Side-chain changes in a minibinder against a Mesorhizobium protein

The target is a bacterial bifunctional deaminase-reductase C-terminal domain-containing protein from an unclassified Mesorhizobium.

Target sequence: MTVTLWMAVSLNGMSAREDQSEDFLSKTDWEMFLELVRACEGVIWGRVTHQLFEQSVRSHFAELPIIVVTQNSTLSTKPGSIRASSPQEAVALLTRPGSNRILLAGGSQLNAAFAREGLIDEVILAIEPVVVAKGIPMVAPNAPDLRLSLVGVEDSRSPTLRLHYRVLKS

Starting binder sequence: GEEEKKEKEELAKEMYEEVSDLIKPFNMDTFRGRLRAISALQYFLVEAKELGADKTEYYKKGEKWLKAVEELLNQ

Backbone model:
């Protein structure tokens, strides 16, 4: 079972501007995300990400398991969307015999929480050709370093670049 | 009754204001801005309907807003 961090970011690793706008992200990186979702067991994300993306993802994948990680125990759940209170609980809810890939898709604080628990196995990034000087980094700065080994690069959908890394666990 | 209707209007208002604050900074001239705004408005409408607030003024405001953003996609 593999936990893959997916984020669409600027060249300097920002997933949003300070005001949380993502105007520099593209339809291309969204399509890359949907391709990954089609090949995975489910998606893990935080409450705000859920509010912003659940309906659009459901329009493509009605039965997709989605785990929302939040400390708010009063949030209702729906068929296909389940609340978890921790990164480890979220992974457990999606783990089955023969499970291969689970996508972690933000936000920044949740990504940091997964990193602190050593739960990220791969990183796949869409890189947009912009430098965002003041923004929200893809992983909040209270996380440990992730050391990476390059698996692959896709540059066929210019100007958006896609990078695939494996996380080194030692 | 009238007390329930008032409670549902206040609930819908709070949910509407939350989604408004969330998507207010988005640039609706961009693909990403429209995608996130549509998804968030749809999320608000689904949640409000499940709570029985689908006949409120603020629910109807959300429907109009969603339609306006969707029309930008059909340019």
């Amino acid at each position: 079972m593999t936990v893959t961090l997916w984020m669409a970011v600027s060249l300097n690793g920002m997933s949003a501007r300070e005001d949380q706008s993502e105007d520099f992200l593209s339809k291309t990186d969204w399509e890359m995300f949907l391709e990954l979702v089609r090949a995975c067991e489910g998606v893990i994300w935080g409450r705000v990400t859920h509010q912003l993306f659940e309906q659009s993802v459901r329009s493509h994948f009605a039965e997709l398991p989605i785990i929302v990680v939040t400390q708010n125990s009063t949030l209702s759940t729906k068929p296909g969307s389940i609340r978890a209170s921790s990164p480890q609980e979220a992974v457990a809810l999606l783990t089955r015999p023969g499970s291969n890939r689970i996508l972690l898709a933000g936000g920044s604080q949740l990504n940091a929480a997964f990193a602190r628990e050593g739960l990220i196995d791969e990183v796949i990034l869409a890189i947009e050709p912009v430098v965002v000087a003041k923004g929200i980094p893809m992983v909040a700065p209270n996380a440990p370093d992730l050391r990476l080994s390059l698996v692959g690069v896709e540059d066929s959908r210019s100007p958006t670049l896609r990078l695939h890394y494996r996380v080194l666990k030692s | 009754g009238e007390e329930e209707k008032k409670e549902k209007e206040e609930l819908a208002k709070e949910m509407y204001e939350e989604v408004s604050d969330l998507i207010k900074p988005f640039n609706m001239d961009t693909f990403r801005g429209r995608l996130r705004a549509i998804s968030a408005l749809q999320y608000f409408l689904v949640e409000a309907k499940e709570l029985g607030a689908d006949k409120t003024e603020y629910y109807k405001k959300g429907e109009k807003w969603l339609k306006a953003v969707e029309e930008l996609l059909n340019q």

All structures and outcomes here are computed predictions, and none has been confirmed by experiment.

What happens when R36Q and E50D are made together in the binder's second helix? The modelled interface improves, and this mutant becomes the baseline. Glutamine 36 gives up the arginine's salt bridge to target E22 and its contact with L52, but hydrogen-bonds to the backbone of target E22 as well as Q20 and stays against F53. At position 50, a glutamate that only grazes target K78 becomes an aspartate that forms a salt bridge with it. Either change, or both, could account for the gain.

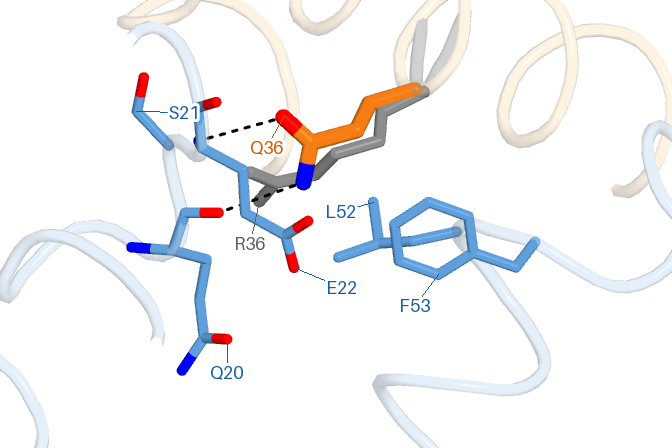
R36Q with target Q20, S21, E22, L52 and F53, showing the old side chain in gray, the new one in orange and the target's residues in blue. These views use one predicted model apiece and draw its polar contacts as dashes; only those that persist from model to model count as bonds in the text.

How does Y43W, in the same helix, compare with this baseline? It ranks worse and is dropped. The tyrosine lies against target H50 and Q51, whereas tryptophan keeps only Q51. The larger ring probably fits this helical surface less well, and new contacts from binder L22 and A40 do not compensate.

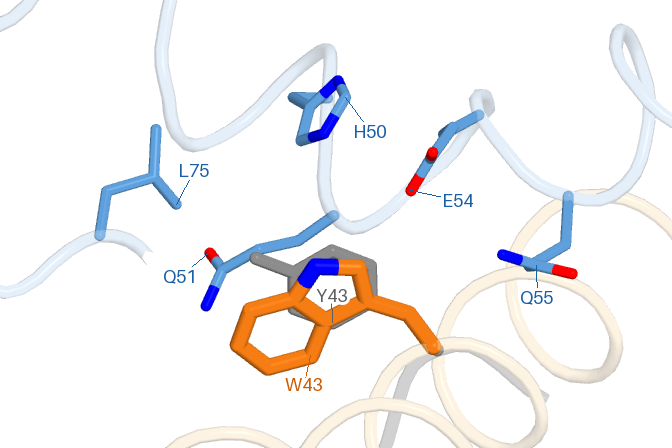
Y43W beside target H50, Q51, E54, Q55 and L75.

What does L73Y do in the binder's third helix? It is favored by the calculation and joins R36Q and E50D in the baseline. Neither leucine nor tyrosine makes lasting contact with the target. Elsewhere, binder R32 regains contact with target F53 and Q36 trades a hydrogen bond to the target's Q20 backbone for one to E22, while some other contacts disappear. Any effect seems indirect, and the contacts do not explain it.

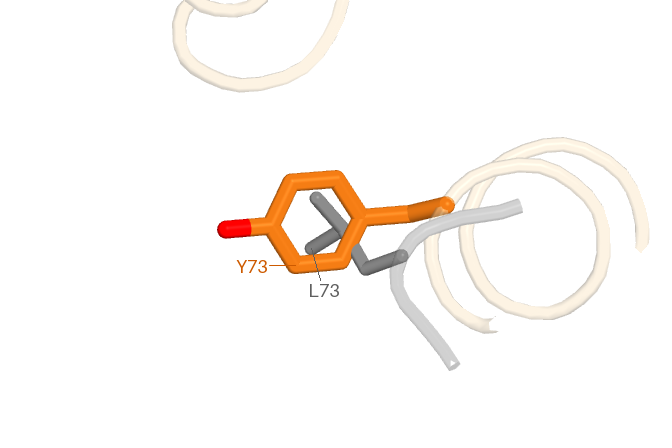
L73Y, with no target residue near enough to draw.

How does the binder fare with F26L, in the loop after its first helix, plus Y58L in its third helix? It ranks about the same, and neither change is kept. F26 rests against target S21 and L52, but the smaller leucine holds no consistent contact. Position 58 is off the interface with either residue. The ring's contacts look dispensable, although two simultaneous changes could mask each other.

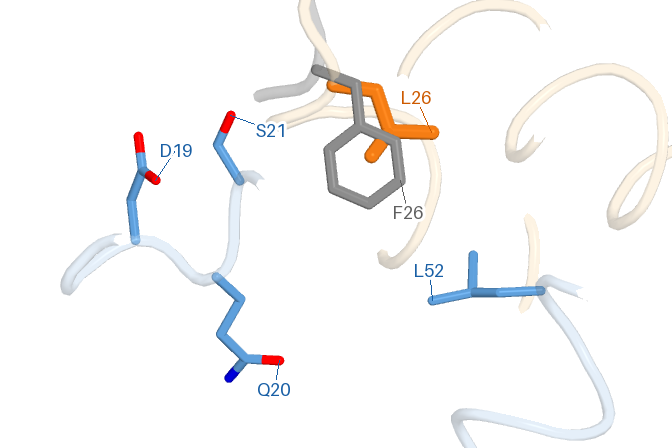
F26L near target D19, Q20, S21 and L52.

What if the same loop position turns polar, with F26N? The calculation is again essentially indifferent, so F26 stays. Asparagine loses the contacts with target S21 and L52, and binder P25 leaves target D19, while binder N27 gains a hydrogen bond to S21. The loop appears able to manage without a hydrophobic side chain here.

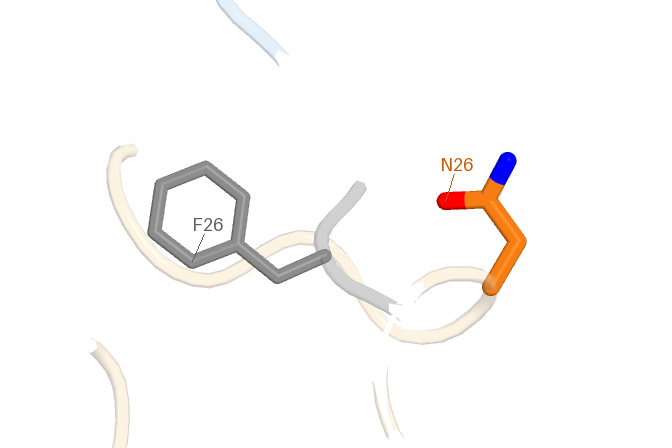
F26N, with the old binder laid onto the new pose and no target residue close enough to show.

What comes of S39T in the binder's second helix? The result is a predicted loss, and the serine is retained. S39 hydrogen-bonds to the backbone of target L52, Q55 and S56. Threonine sits against L52, F53 and Q55 without making those bonds. It still has a hydroxyl, but its extra methyl group probably keeps that hydroxyl from lining up with the backbone.

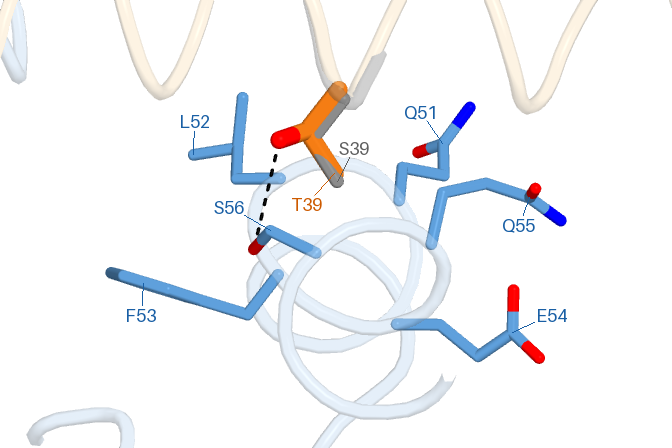
S39T alongside the target stretch from Q51 to S56.

How does the calculation treat E47K, further along that helix? It disfavors the mutant, leaving the baseline unchanged. The glutamate hydrogen-bonds to target S76 and forms a salt bridge with K78, while lysine only brushes S76. Removing an ion pair and bringing a positive charge toward the target's lysine is the likely cost.

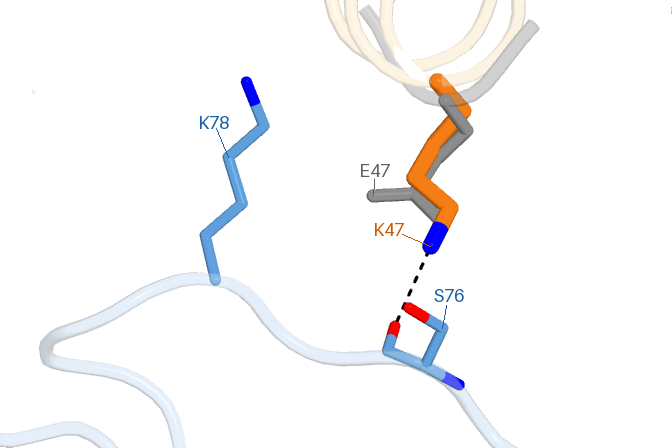
E47K with target S76 and K78.

What is the effect of T30N, in the loop just before the binder's second helix? The ranking hardly moves, and the change is not adopted. Like threonine, asparagine touches target D23, and it adds a hydrogen bond to that residue's backbone. Meanwhile binder Q36 loses its hydrogen bond to target E22. An added bond at one position need not improve the whole interface.

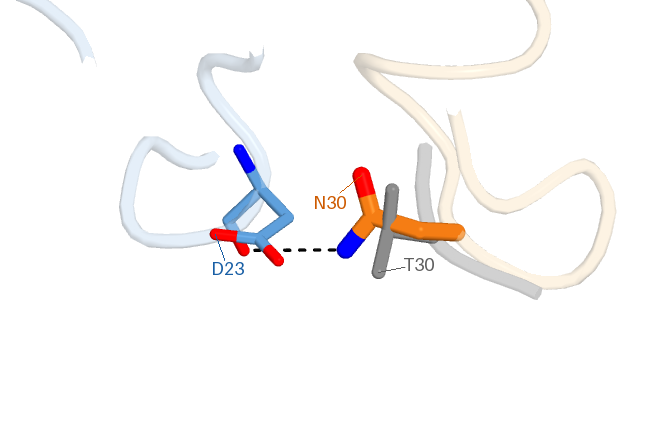
T30N next to target D23.

What follows from F26R in the binder's loop? The modelled interface deteriorates sharply, and the mutant is discarded. Arginine leaves target S21 and L52 to form salt bridges with D19 and D23, which also brings it against the like-charged target R17. Binder E18, L22 and P25 lose their contacts with target R47, Q51 and D19, respectively. Since leucine and asparagine are tolerated, the trouble is probably this long, charged side chain and the accompanying rearrangement, more than the missing ring.

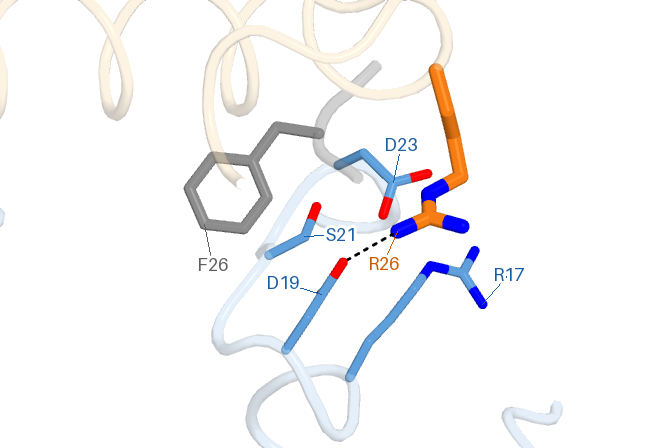
F26R with target R17, D19, S21 and D23, the old binder laid onto the new pose.

How does L22Q, in the binder's first helix, turn out? It is predicted to bind much worse, so leucine stays. L22 nestles against target Q51 and L52, but glutamine keeps only L52. The salt bridge from binder E18 to target R47 also disappears. A compact, nonpolar side chain may be what seats this helix against the target.

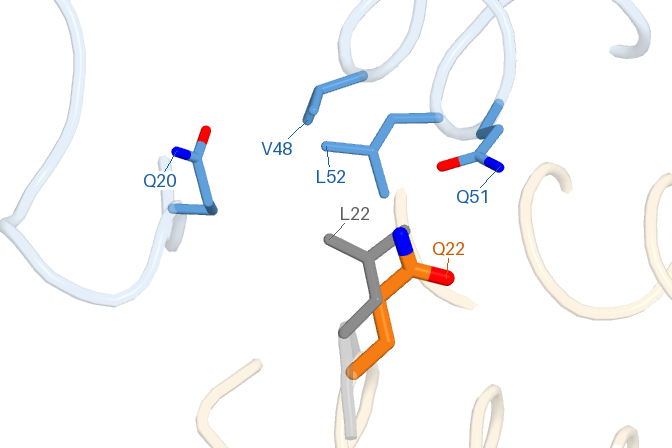
L22Q among target Q20, V48, Q51 and L52.

Where does D50R, in the binder's second helix, rank? It ranks worse than the baseline and is set aside. The aspartate's salt bridge to target K78 gives way to an arginine that lies against target S76 and hydrogen-bonds to it. That seems a poor exchange and, together with E47K, suggests that the region around K78 prefers negative charge from the binder.

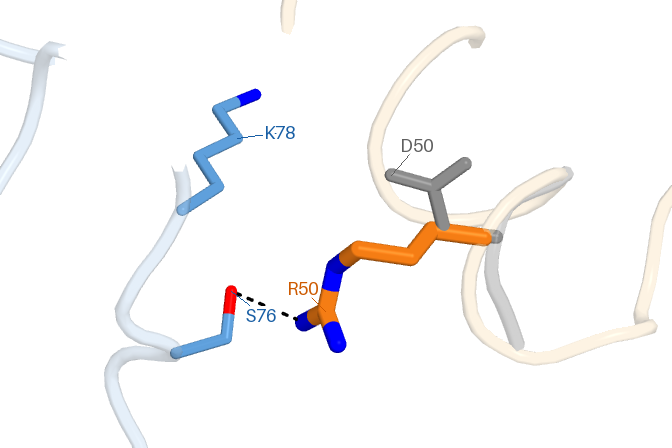
D50R near target S76 and K78.

What happens with S39Y in that helix? There is a large predicted loss, and S39 remains. The serine bonds to the backbone of target L52, Q55 and S56, but the tyrosine mutant cannot be placed reliably on the target, so its contacts are uncertain. Given the threonine result, the site probably has little room for anything larger than serine.

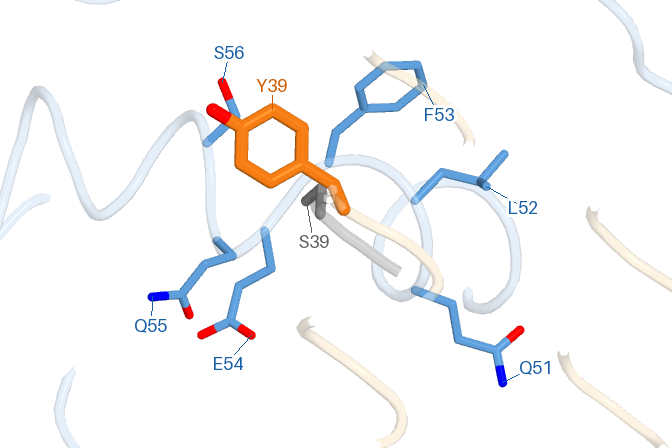
S39Y with target residues Q51 through S56.

How does the binder's loop change F26L perform on its own? It comes out about level with the baseline and is not carried forward. Leucine again fails to maintain the ring's contacts with target S21 and L52, while binder N27 picks up a hydrogen bond to target D23. This suggests that neither change in the earlier pairing with Y58L has much effect.

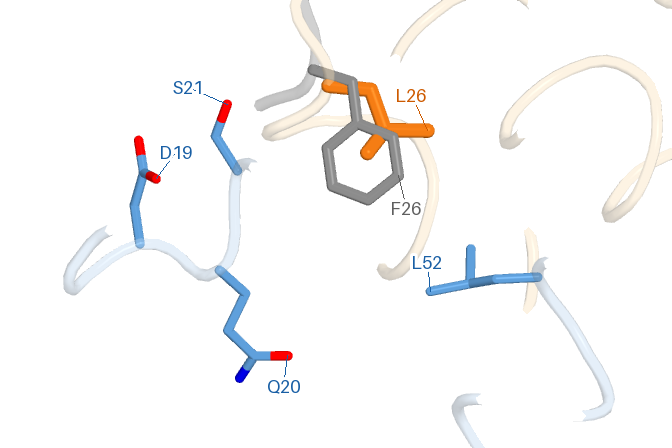
The single change F26L with target D19, Q20, S21 and L52.

What does R32V do near the start of the binder's second helix? The modelled interface deteriorates, so arginine is kept. R32 lies along target E22, L25 and F53 and forms salt bridges with E22 and D29. Valine touches E22, L25 and S26, but has no charge to offer the acidic residues and no longer reaches F53. Both length and charge probably matter.

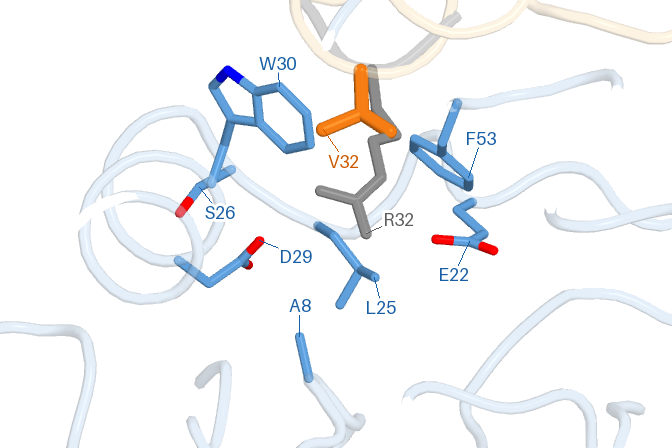
R32V with target A8, E22, L25, S26, D29, W30 and F53.

And what about R32N at the same position? It is disfavored by the calculation and is not kept either. Asparagine stays against target E22 and L25 and hydrogen-bonds to E22, yet it too lacks the arginine's salt bridges and F53 contact. A short, neutral side chain appears insufficient, whether polar or nonpolar.

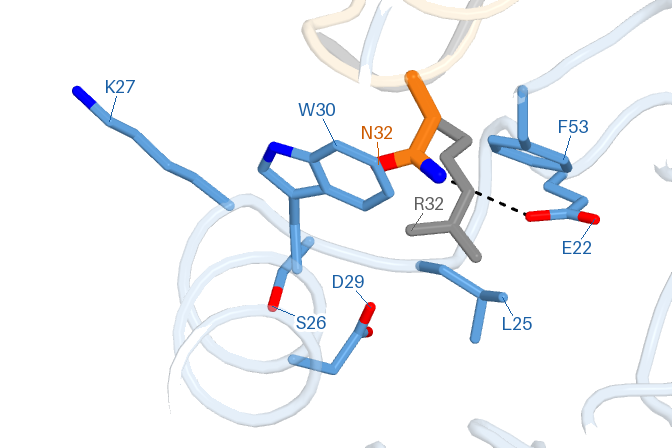
R32N with target E22, L25, S26, K27, D29, W30 and F53.

What is the outcome of P25A in the binder's loop? The prediction is practically unchanged, and the baseline stands. Proline rests against target D19, whereas alanine only skims it, and the other contacts hold. Neither that contact nor proline's rigidity seems to contribute much.

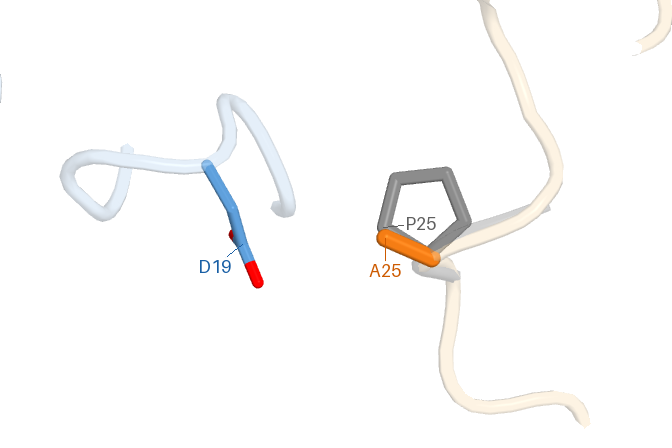
P25A beside target D19.

How does the binder respond to L22F in its first helix? It ranks much worse, and L22 is retained. Phenylalanine keeps the leucine's contacts with target Q51 and L52 and adds V48. As with L22Q, however, binder E18 loses its salt bridge to target R47, R32 loses contact with F53, and Q36 loses a hydrogen bond to E22. Hydrophobicity alone seems insufficient, and leucine's shape may be what keeps the surrounding contacts aligned.

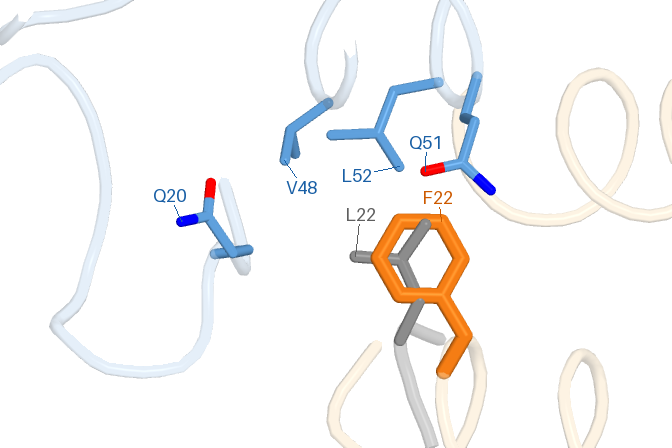
L22F with target Q20, V48, Q51 and L52.

The best design overall carries R36Q, E50D and L73Y and is predicted to bind better than the starting binder, with a confidently modelled interface.

Final binder sequence: GEEEKKEKEELAKEMYEEVSDLIKPFNMDTFRGRLQAISALQYFLVEAKDLGADKTEYYKKGEKWLKAVEELYNQ

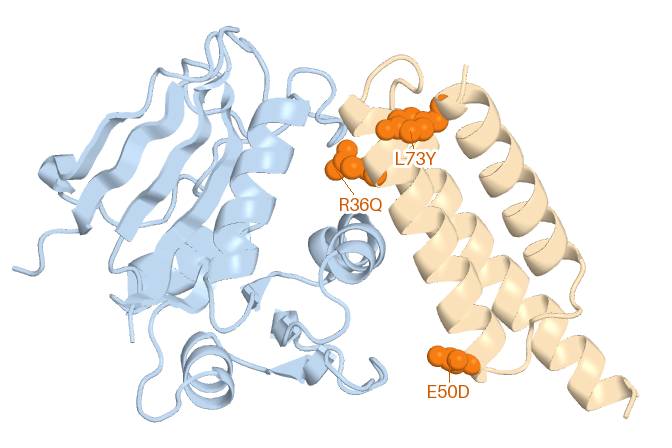
The whole final complex, with the target in pale blue, the binder in pale orange and the side chains that differ from the start as orange spheres.

Against the target's H50 to S56 stretch, the predictions favor a close fit from the binder: leucine at 22 beside target Q51 and L52, a small serine at 39 bonding to the backbone, and tyrosine at 43 against H50 and Q51. They also favor matched charges, with a long, positive arginine at binder position 32 for target E22 and D29, and acidic residues at 47 and 50 for target K78.

Glutamine at binder position 36 is favored as tested, together with D50, and tyrosine at 73 is favored for reasons the contacts leave open. Binder E18 pairs with target R47, F31 and L35 lie against target W30, and Q42 meets target Q55, though none of these is varied. Binder loop positions 25, 26 and 30 accept modest changes with no predicted gain. The predictions argue against extra bulk at binder positions 22, 39 and 43, glutamine at 22, arginine at 26, short neutral residues at 32, and positive charge facing target K78.